A histidine on a loop, flanked by a strand of nonpolar residues, marked the binding site on the target, a DUF4440 domain-containing protein from Pseudomonas. A helix bearing both charged and nonpolar side chains ran nearby.

Target sequence: MTCAYRREIHHAHVAIRDWLAGDSRADALDALMARFAEDFSMVTPHGVVLDKTALGELFRSKGGTRPGLRIEIDGESLLASGVDGATLAYREIQSDAAGRSERLSTVVLHRDDEGRLYWRHLQETFCG

The starting design was a minibinder of 64 residues, with two helices joined by a loop: MPLSREEYRRRLAAAKRRRDGYAAEMDKYPEHGNGPQARMYVDYLRRFVEVTQEIERYERALAQ

The two are predicted to dock like this:
């Protein structure tokens, strides 16, 4: 159970990295967006709220804009879990030629009746 | 107050141009940091989100 949630967090960030760095196929955005629930929402490190539509448009505008981007995920901690999904905290370290940033994140993952995982809500905070 | 379909199409096209412009402005400013440059990024990100919601409303209206 916890292993599947950790794998999803890592796999999603591989997909995000590939998209932003320009290392994915042009049709990869649809697959990336399929990971998010239709009622997904997030709060960016700046305190801006996005829904799934806004996130998808933001990803579309930023595809390929960060060549050489690396994303590292660590520090996963299970905060709550049940039959419907889980809440996890983790750290995300991003780096490229322009610099390095670090954020702490809390994610709510929803699990449907078939065991598929969807991102329901994400809160991010920059470190420092 | 209902608009004609032609007026919705005009507003939709204009909103999409604004969205693309806000995205281009965000590219000029760093996402990370505490200075005025990061505040500019955030201002354009907020405008981008607002116009995306506006676009969604027009698209719903035109789908009916």
């Amino acid at each position: 159970m916890t292993c599947a949630y950790r794998r999803e967090i890592h796999h999603a960030h591989v997909a995000i990295r590939d998209w932003l760095a320009g290392d994915s196929r042009a049709d990869a955005l649809d697959a990336l967006m399929a990971r998010f629930a239709e009622d997904f929402s997030m709060v960016t490190p700046h305190g801006v709220v996005l829904d799934k539509t806004a996130l998808g448009e933001l990803f579309r505008s930023k595809g390929g804009t960060r060549p050489g981007l690396r994303i590292e995920i660590d520090g996963e901690s299970l905060l709550a879990s049940g039959v419907d999904g889980a809440t996890l905290a983790y750290r995300e370290i991003q780096s490229d030629a322009a610099g390095r940033s670090e954020r702490l994140s809390t994610v709510v993952l929803h699990r449907d009746d078939e065991g598929r995982l969807y991102w329901r809500h994400l809160q991010e905070t920059f470190c420092g | 107050m209902p608009l004609s379909r032609e007026e919705y199409r005009r507003r939709l096209a204009a909103a999409k141009r604004r969205r693309d412009g806000y995205a281009a402005e965000m590219d000029k400013y760093p996402e990370h940091g505490n200075g005025p440059q990061a505040r500019m990024y955030v201002d354009y990100l907020r405008r981008f989100v607002e116009v995306t919601q506006e676009i969604e409303r027009y698209e719903r209206a035109l789908a009916q």

No binding was measured: every structure was computed, and every outcome reflects how a model judged the predicted interface. Each round began from the best design so far, called the parent.

Round 1 put phenylalanine in place of Glu31 and serine in place of Tyr41. Both old residues touched target His46, and Glu31 also made a backbone hydrogen bond to it and met target Phe126. Predicted affinity decreased sharply. Phe31 lay against target Pro45, His46 and Phe126 without that bond, Ser41 made no lasting contact, and binder Ala23 lost its backbone hydrogen bond to target Lys62. The new ring apparently could not offset these losses.

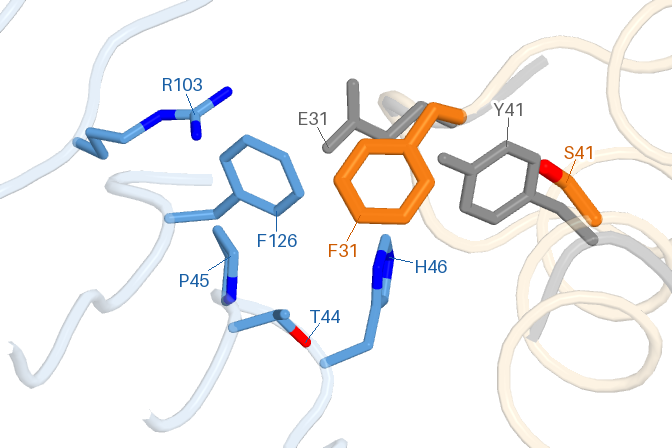
Phenylalanine in place of Glu31 and serine in place of Tyr41 near target Pro45, His46 and Phe126, with old side chains gray, new ones orange and target residues blue. Dashes in these pictures mark polar contacts in a single prediction; a bond that most other predictions lack is treated as absent in the text.

Round 2 tried methionine in place of His32, a loop residue resting on target Ser101 and Phe126, and tryptophan in place of Val49, which grazed the target strand from Val48 to Leu50. The variant came out far behind in the prediction. It could not be placed reliably on the target, so no contacts explained the result.

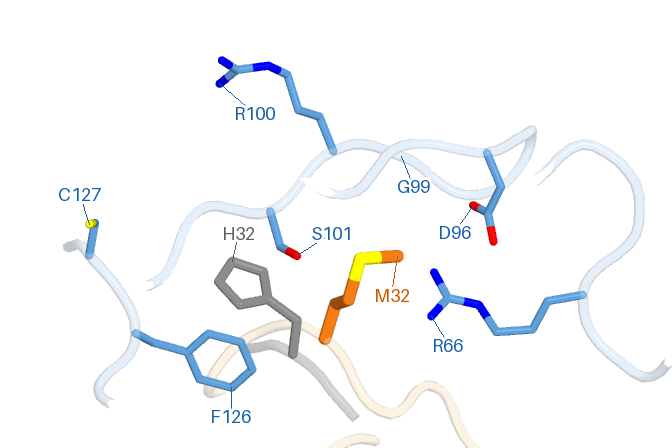
Methionine in place of His32, near target Arg100, Ser101 and Phe126.

In round 3, leucine went in place of Asp27, on the first helix, and arginine in place of Glu56, on the second. Asp27 had formed a salt bridge with target Lys62, while Glu56 sat close to target Asp51. Predicted affinity increased, and this design became the parent. Leu27 met target Thr65, Arg56 hydrogen-bonded to target Thr53, and binder Tyr41 replaced Ala23 as a hydrogen-bond partner of target Lys62. Relieving the repulsion between two acids plausibly helped, although neither swap was tested alone.

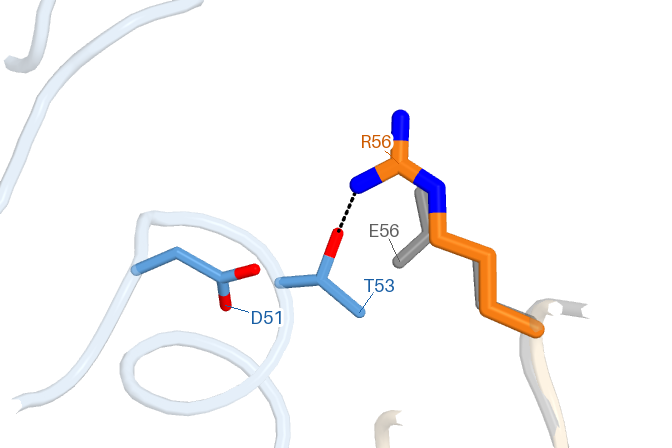
Arginine in place of Glu56, near target Asp51 and Thr53.

Round 4 revisited both positions, with tyrosine in place of Leu27 and methionine in place of Arg56, the partners of target Thr65 and Thr53 respectively. The pair was predicted to impair binding. Tyr27 hydrogen-bonded to target Ser61 and leaned on target Lys62, while Met56 touched Thr53 without a hydrogen bond. Losing a positive charge near target Asp51 may have outweighed the tyrosine's new contacts.

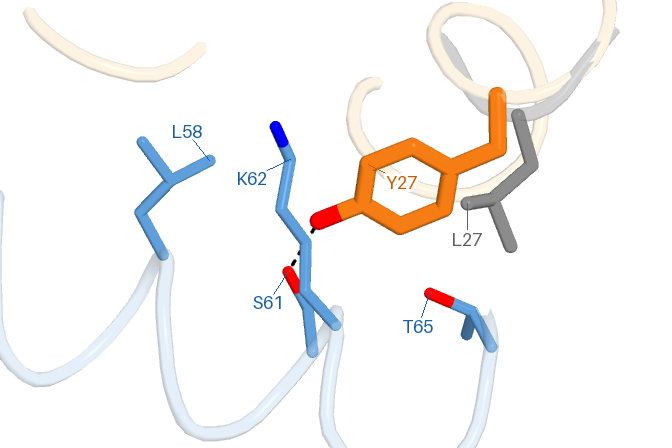
Tyrosine in place of Leu27, near target Ser61, Lys62 and Thr65.

Round 5 changed the middle of the second helix: valine in place of Arg46, which lay on target Val48, and tyrosine in place of Phe48, which covered target Glu57 and Leu58. Predicted affinity was much lower. Val46 hardly reached its partner, and binder Thr52 lost contact with target Thr53. Tyr48 kept both neighbours and hydrogen-bonded to their backbone, but such bonds may not repay the cost of taking a hydroxyl out of water.

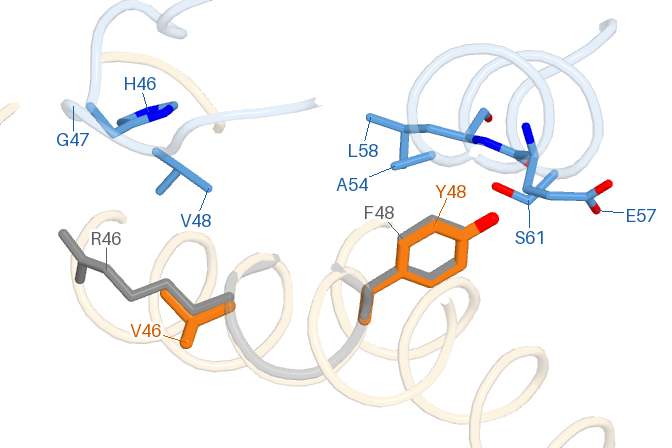
Tyrosine in place of Phe48 and valine in place of Arg46, near target Val48, Glu57 and Leu58.

Round 6 used valine in place of Leu45 and leucine in place of Arg46. Both original residues touched target Val48, and Leu45 also reached target Leu58. This design came out behind in the prediction. Both new side chains still met Val48, but Val45 fell short of Leu58, and binder Glu31 no longer nestled against target His46. Valine was probably too short to span the target's strand and helix.

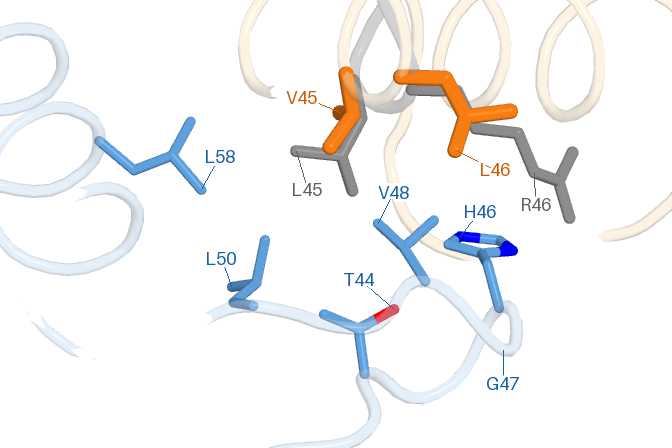
Valine in place of Leu45 and leucine in place of Arg46, near target Val48 and Leu58.

Round 7 combined alanine in place of Glu31 with phenylalanine in place of Leu45. In the parent, Glu31 touched target His46 and Phe126 and formed a salt bridge with target Arg103, while Leu45 spanned target Val48 and Leu58. The combination was predicted to be very damaging. Ala31 kept only the backbone hydrogen bond to His46. Phe45 added target Thr44 and Leu50, but binder Met26 lost its contact with Leu58. Stripping the glutamate's contacts, crowding by the ring, or both could have been responsible.

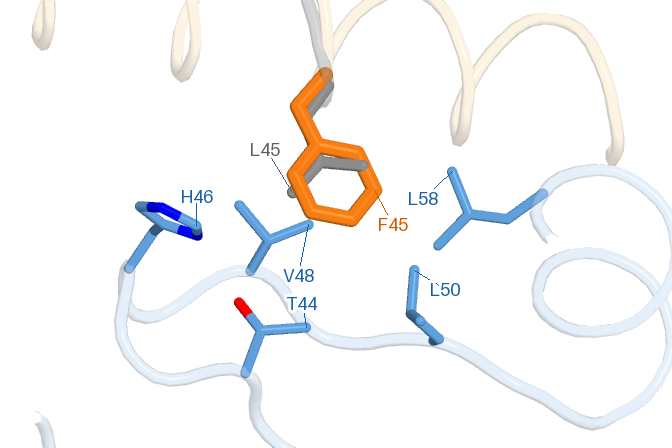
Phenylalanine in place of Leu45, near target Thr44, Val48, Leu50 and Leu58.

Round 8 put tyrosine in place of Leu3, which had no stable target contact, and valine in place of Thr52, which sat against target Thr53 and Ala54. The swaps were predicted to improve binding, and both were carried forward. Tyr3 stayed off the interface, while Val52 kept both contacts and added target Glu57. Valine has a methyl where threonine has a hydroxyl, which may have suited this helical surface, though a contribution from Tyr3 could not be excluded.

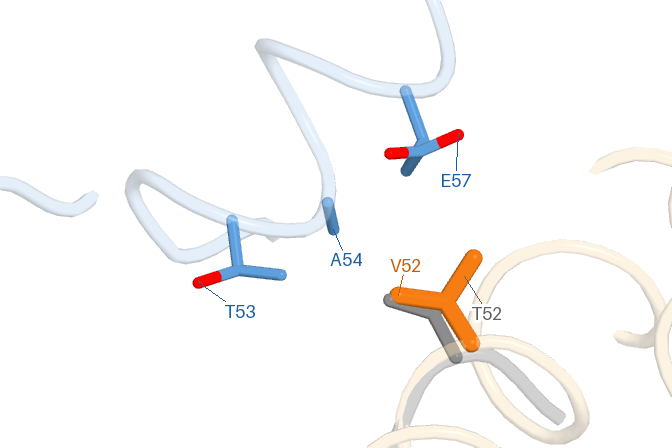
Valine in place of Thr52, near target Thr53, Ala54 and Glu57.

Round 9 tested threonine in place of Arg19, the first helix's salt-bridge partner for target Glu57, and phenylalanine in place of His32, beside target Ser101 and Phe126. Predicted affinity decreased greatly. Phe32 kept the histidine's neighbours, whereas Thr19 lost hold of the target. The missing salt bridge was the most visible explanation, but the histidine's polarity may also have mattered.

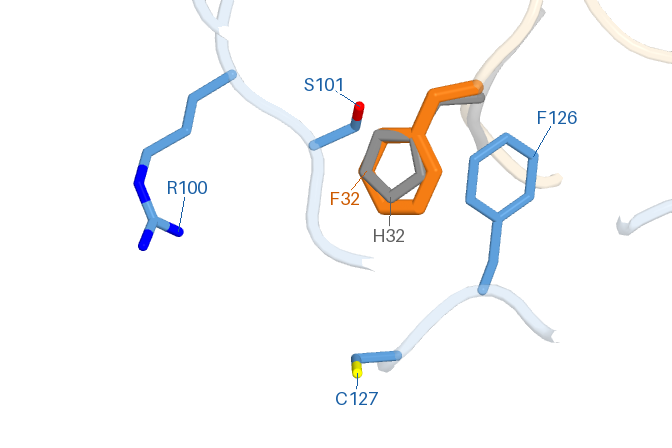
Phenylalanine in place of His32, near target Ser101 and Phe126.

In round 10, arginine in place of Val42, which touched target His46, accompanied phenylalanine in place of Leu45, which touched target Val48 and Leu58. Predicted affinity was lower. Arg42 stayed on His46, and Phe45 added target Thr44, His46 and Leu50. Yet binder Met26 again lost Leu58, and target Thr53 lost its contact with binder Val52 and its hydrogen bond with binder Arg56. The larger ring may have gained local contacts by shifting the rest of the binder.

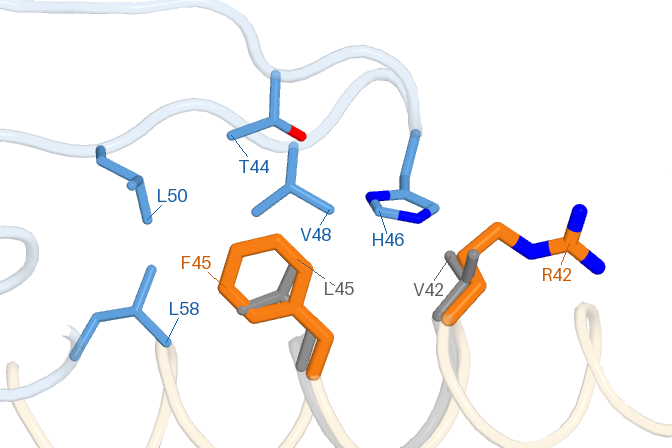
Phenylalanine in place of Leu45 and arginine in place of Val42, near target His46, Val48 and Leu58.

Round 11 introduced tryptophan in place of Val52 and threonine in place of Arg56. Val52 had rested on target Thr53, Ala54 and Glu57, and in this parent Arg56 both hydrogen-bonded to Thr53 and formed a salt bridge with target Asp51. The prediction put the variant far behind. Trp52 retained only Glu57, and Thr56 had no lasting partner. Binder Arg19 also lost its salt bridge, and binder Gln53 its hydrogen bond to Asp51, suggesting that the bulky indole had pushed the surfaces apart.

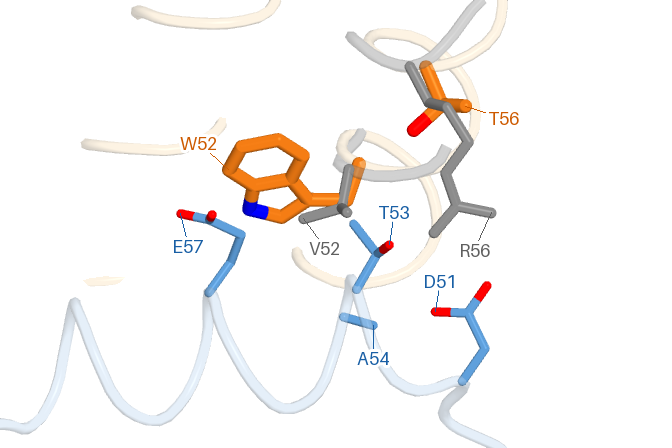
Tryptophan in place of Val52 and threonine in place of Arg56, near target Asp51, Thr53, Ala54 and Glu57.

Round 12 repeated threonine in place of Arg56, now with asparagine in place of Val52, altering the same contacts between target Asp51 and Glu57. Predicted affinity decreased relative to the parent, though less severely. Asn52 touched only Glu57, Thr56 brushed target Thr53, and binder Gln53 again lost its hydrogen bond. The salt bridge of binder Arg19 survived, which may explain why asparagine cost less than tryptophan.

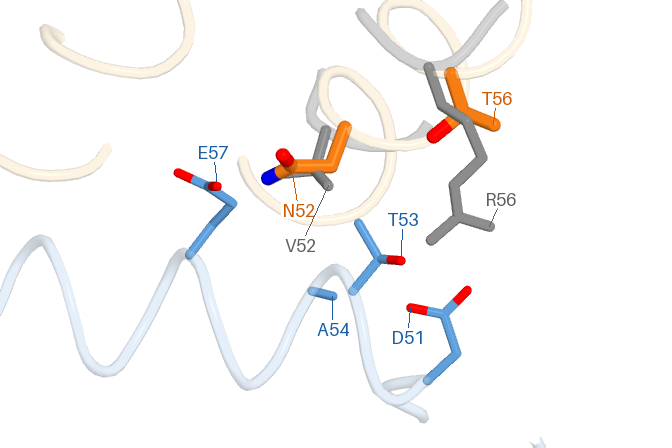
Asparagine in place of Val52 and threonine in place of Arg56, near target Asp51, Thr53 and Glu57.

Round 13 paired histidine in place of Tyr41, which touched target His46 and hydrogen-bonded to target Lys62, with isoleucine in place of Val52, against target Thr53, Ala54 and Glu57. The swaps were predicted to be tolerated, with no clear change, and the parent was kept. His41 made no stable contact, Ile52 held Ala54 and Glu57, and binder Leu27 moved from target Thr65 to Lys62. The tyrosine's contacts seemed dispensable, unless the other changes compensated.

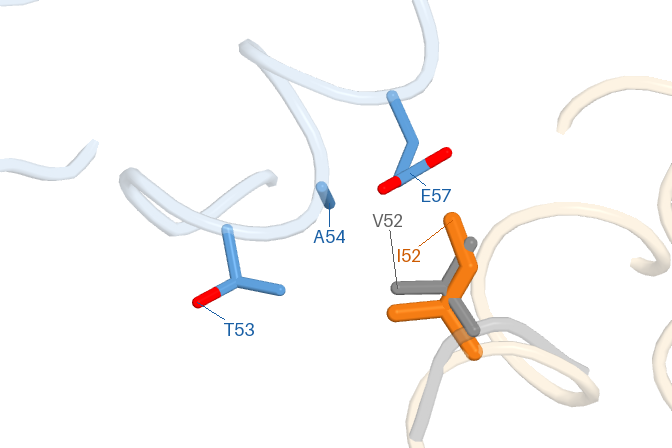
Isoleucine in place of Val52, near target Thr53, Ala54 and Glu57.

Round 14 set glutamine in place of Glu31, the partner of target His46, Arg103 and Phe126, and serine in place of Phe48, which lay over target Glu57 and Leu58. These swaps were predicted to impair binding. Gln31 kept just the backbone hydrogen bond to His46, and Ser48 lost the ring's contacts. Binder Arg19 and Asp20 also came near like charges, target Arg60 and Glu57 respectively. Poorer packing and charge matching probably both contributed.

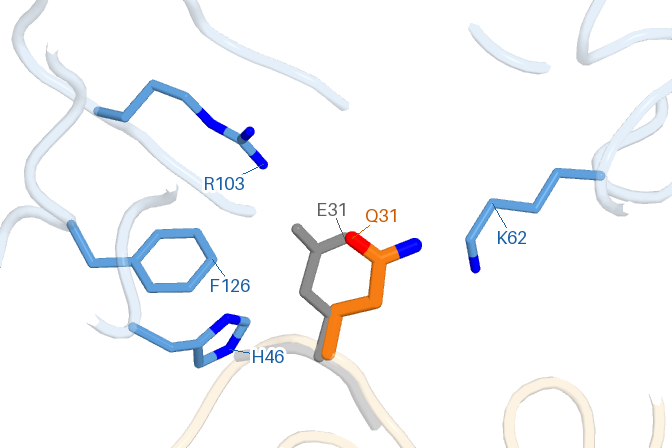
Glutamine in place of Glu31, near target His46, Arg103 and Phe126.

Round 15 tried arginine in place of Tyr29, a loop residue without a regular target partner, and lysine in place of Arg56, which engaged target Asp51 and Thr53. The variant came out ahead in the prediction and became the parent. Arg29 also stayed free of the target. Lys56 kept the salt bridge to Asp51 and touched Thr53 without the hydrogen bond, while binder Glu31 lost its bridge to target Arg103. These contacts did not explain the gain.

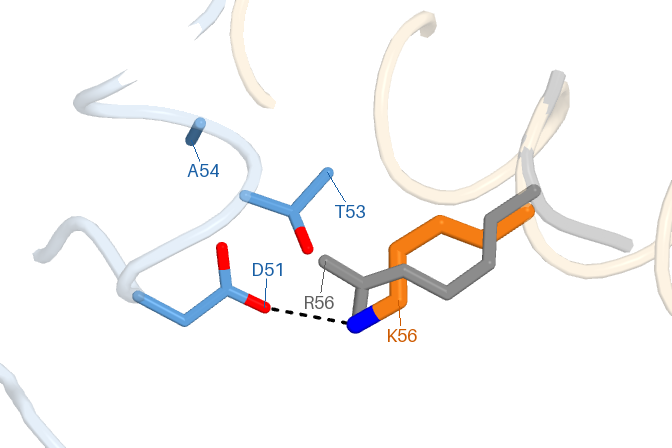
Lysine in place of Arg56, near target Asp51 and Thr53.

Round 16 put asparagine in place of Arg19, which paired with target Glu57, and isoleucine in place of Arg46, which lay on target Val48. Predicted affinity was lower. Asn19 found no stable partner, and Ile46 only skimmed Val48. As in earlier rounds, shorter side chains seemed unable to match arginine's charge at position 19, or, when branched near the backbone, its reach at position 46.

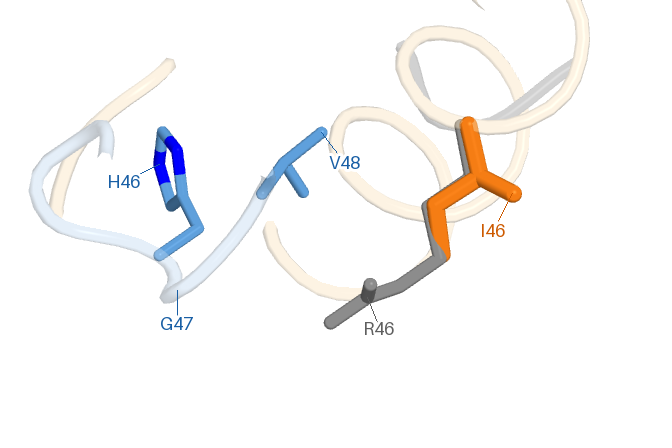
Isoleucine in place of Arg46, near target His46, Gly47 and Val48.

The best design overall came from round 15, with a confidently modelled interface and far higher predicted affinity than the start. It carried Tyr3, Leu27, Arg29, Val52 and Lys56.

Final sequence: MPYSREEYRRRLAAAKRRRDGYAAEMLKRPEHGNGPQARMYVDYLRRFVEVVQEIKRYERALAQ

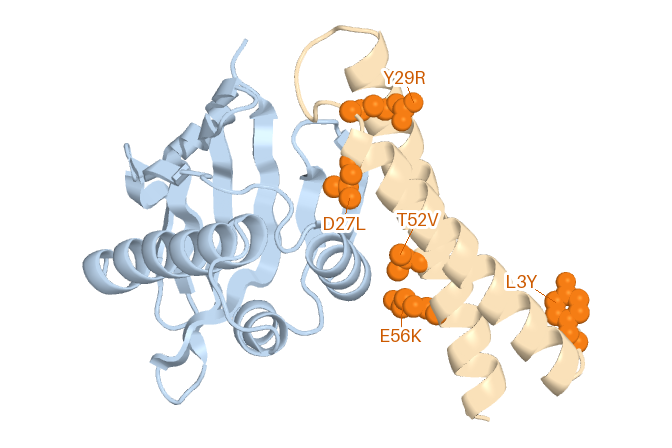
The final complex, with the target pale blue, the binder pale orange and side chains that differ from the start as orange spheres.

Because swaps always came in pairs, the preferences of single positions remained inferences. The predictions favored a second helix with closely fitted nonpolar side chains: leucine at binder position 45 spanning target Val48 and Leu58, phenylalanine at 48 over target Glu57 and Leu58, and valine or perhaps isoleucine at 52 against target Ala54. Around this core they favored complementary charges, with arginine at binder position 19 for target Glu57 and lysine or arginine at 56 for target Asp51. The leading designs also held binder Leu27 by target Thr65, binder Arg46 on target Val48, binder Glu31 at target His46, and binder His32 against target Ser101 and Phe126.

The predictions went against designs with an acidic or neutral residue at binder position 56, a bulky or polar one at 52, a smaller or larger one at 45, or replacements at 19, 31, 32, 46 or 48. Extra contacts from a new aromatic ring were no sign of higher predicted affinity when existing packing or charge pairs were lost along the way.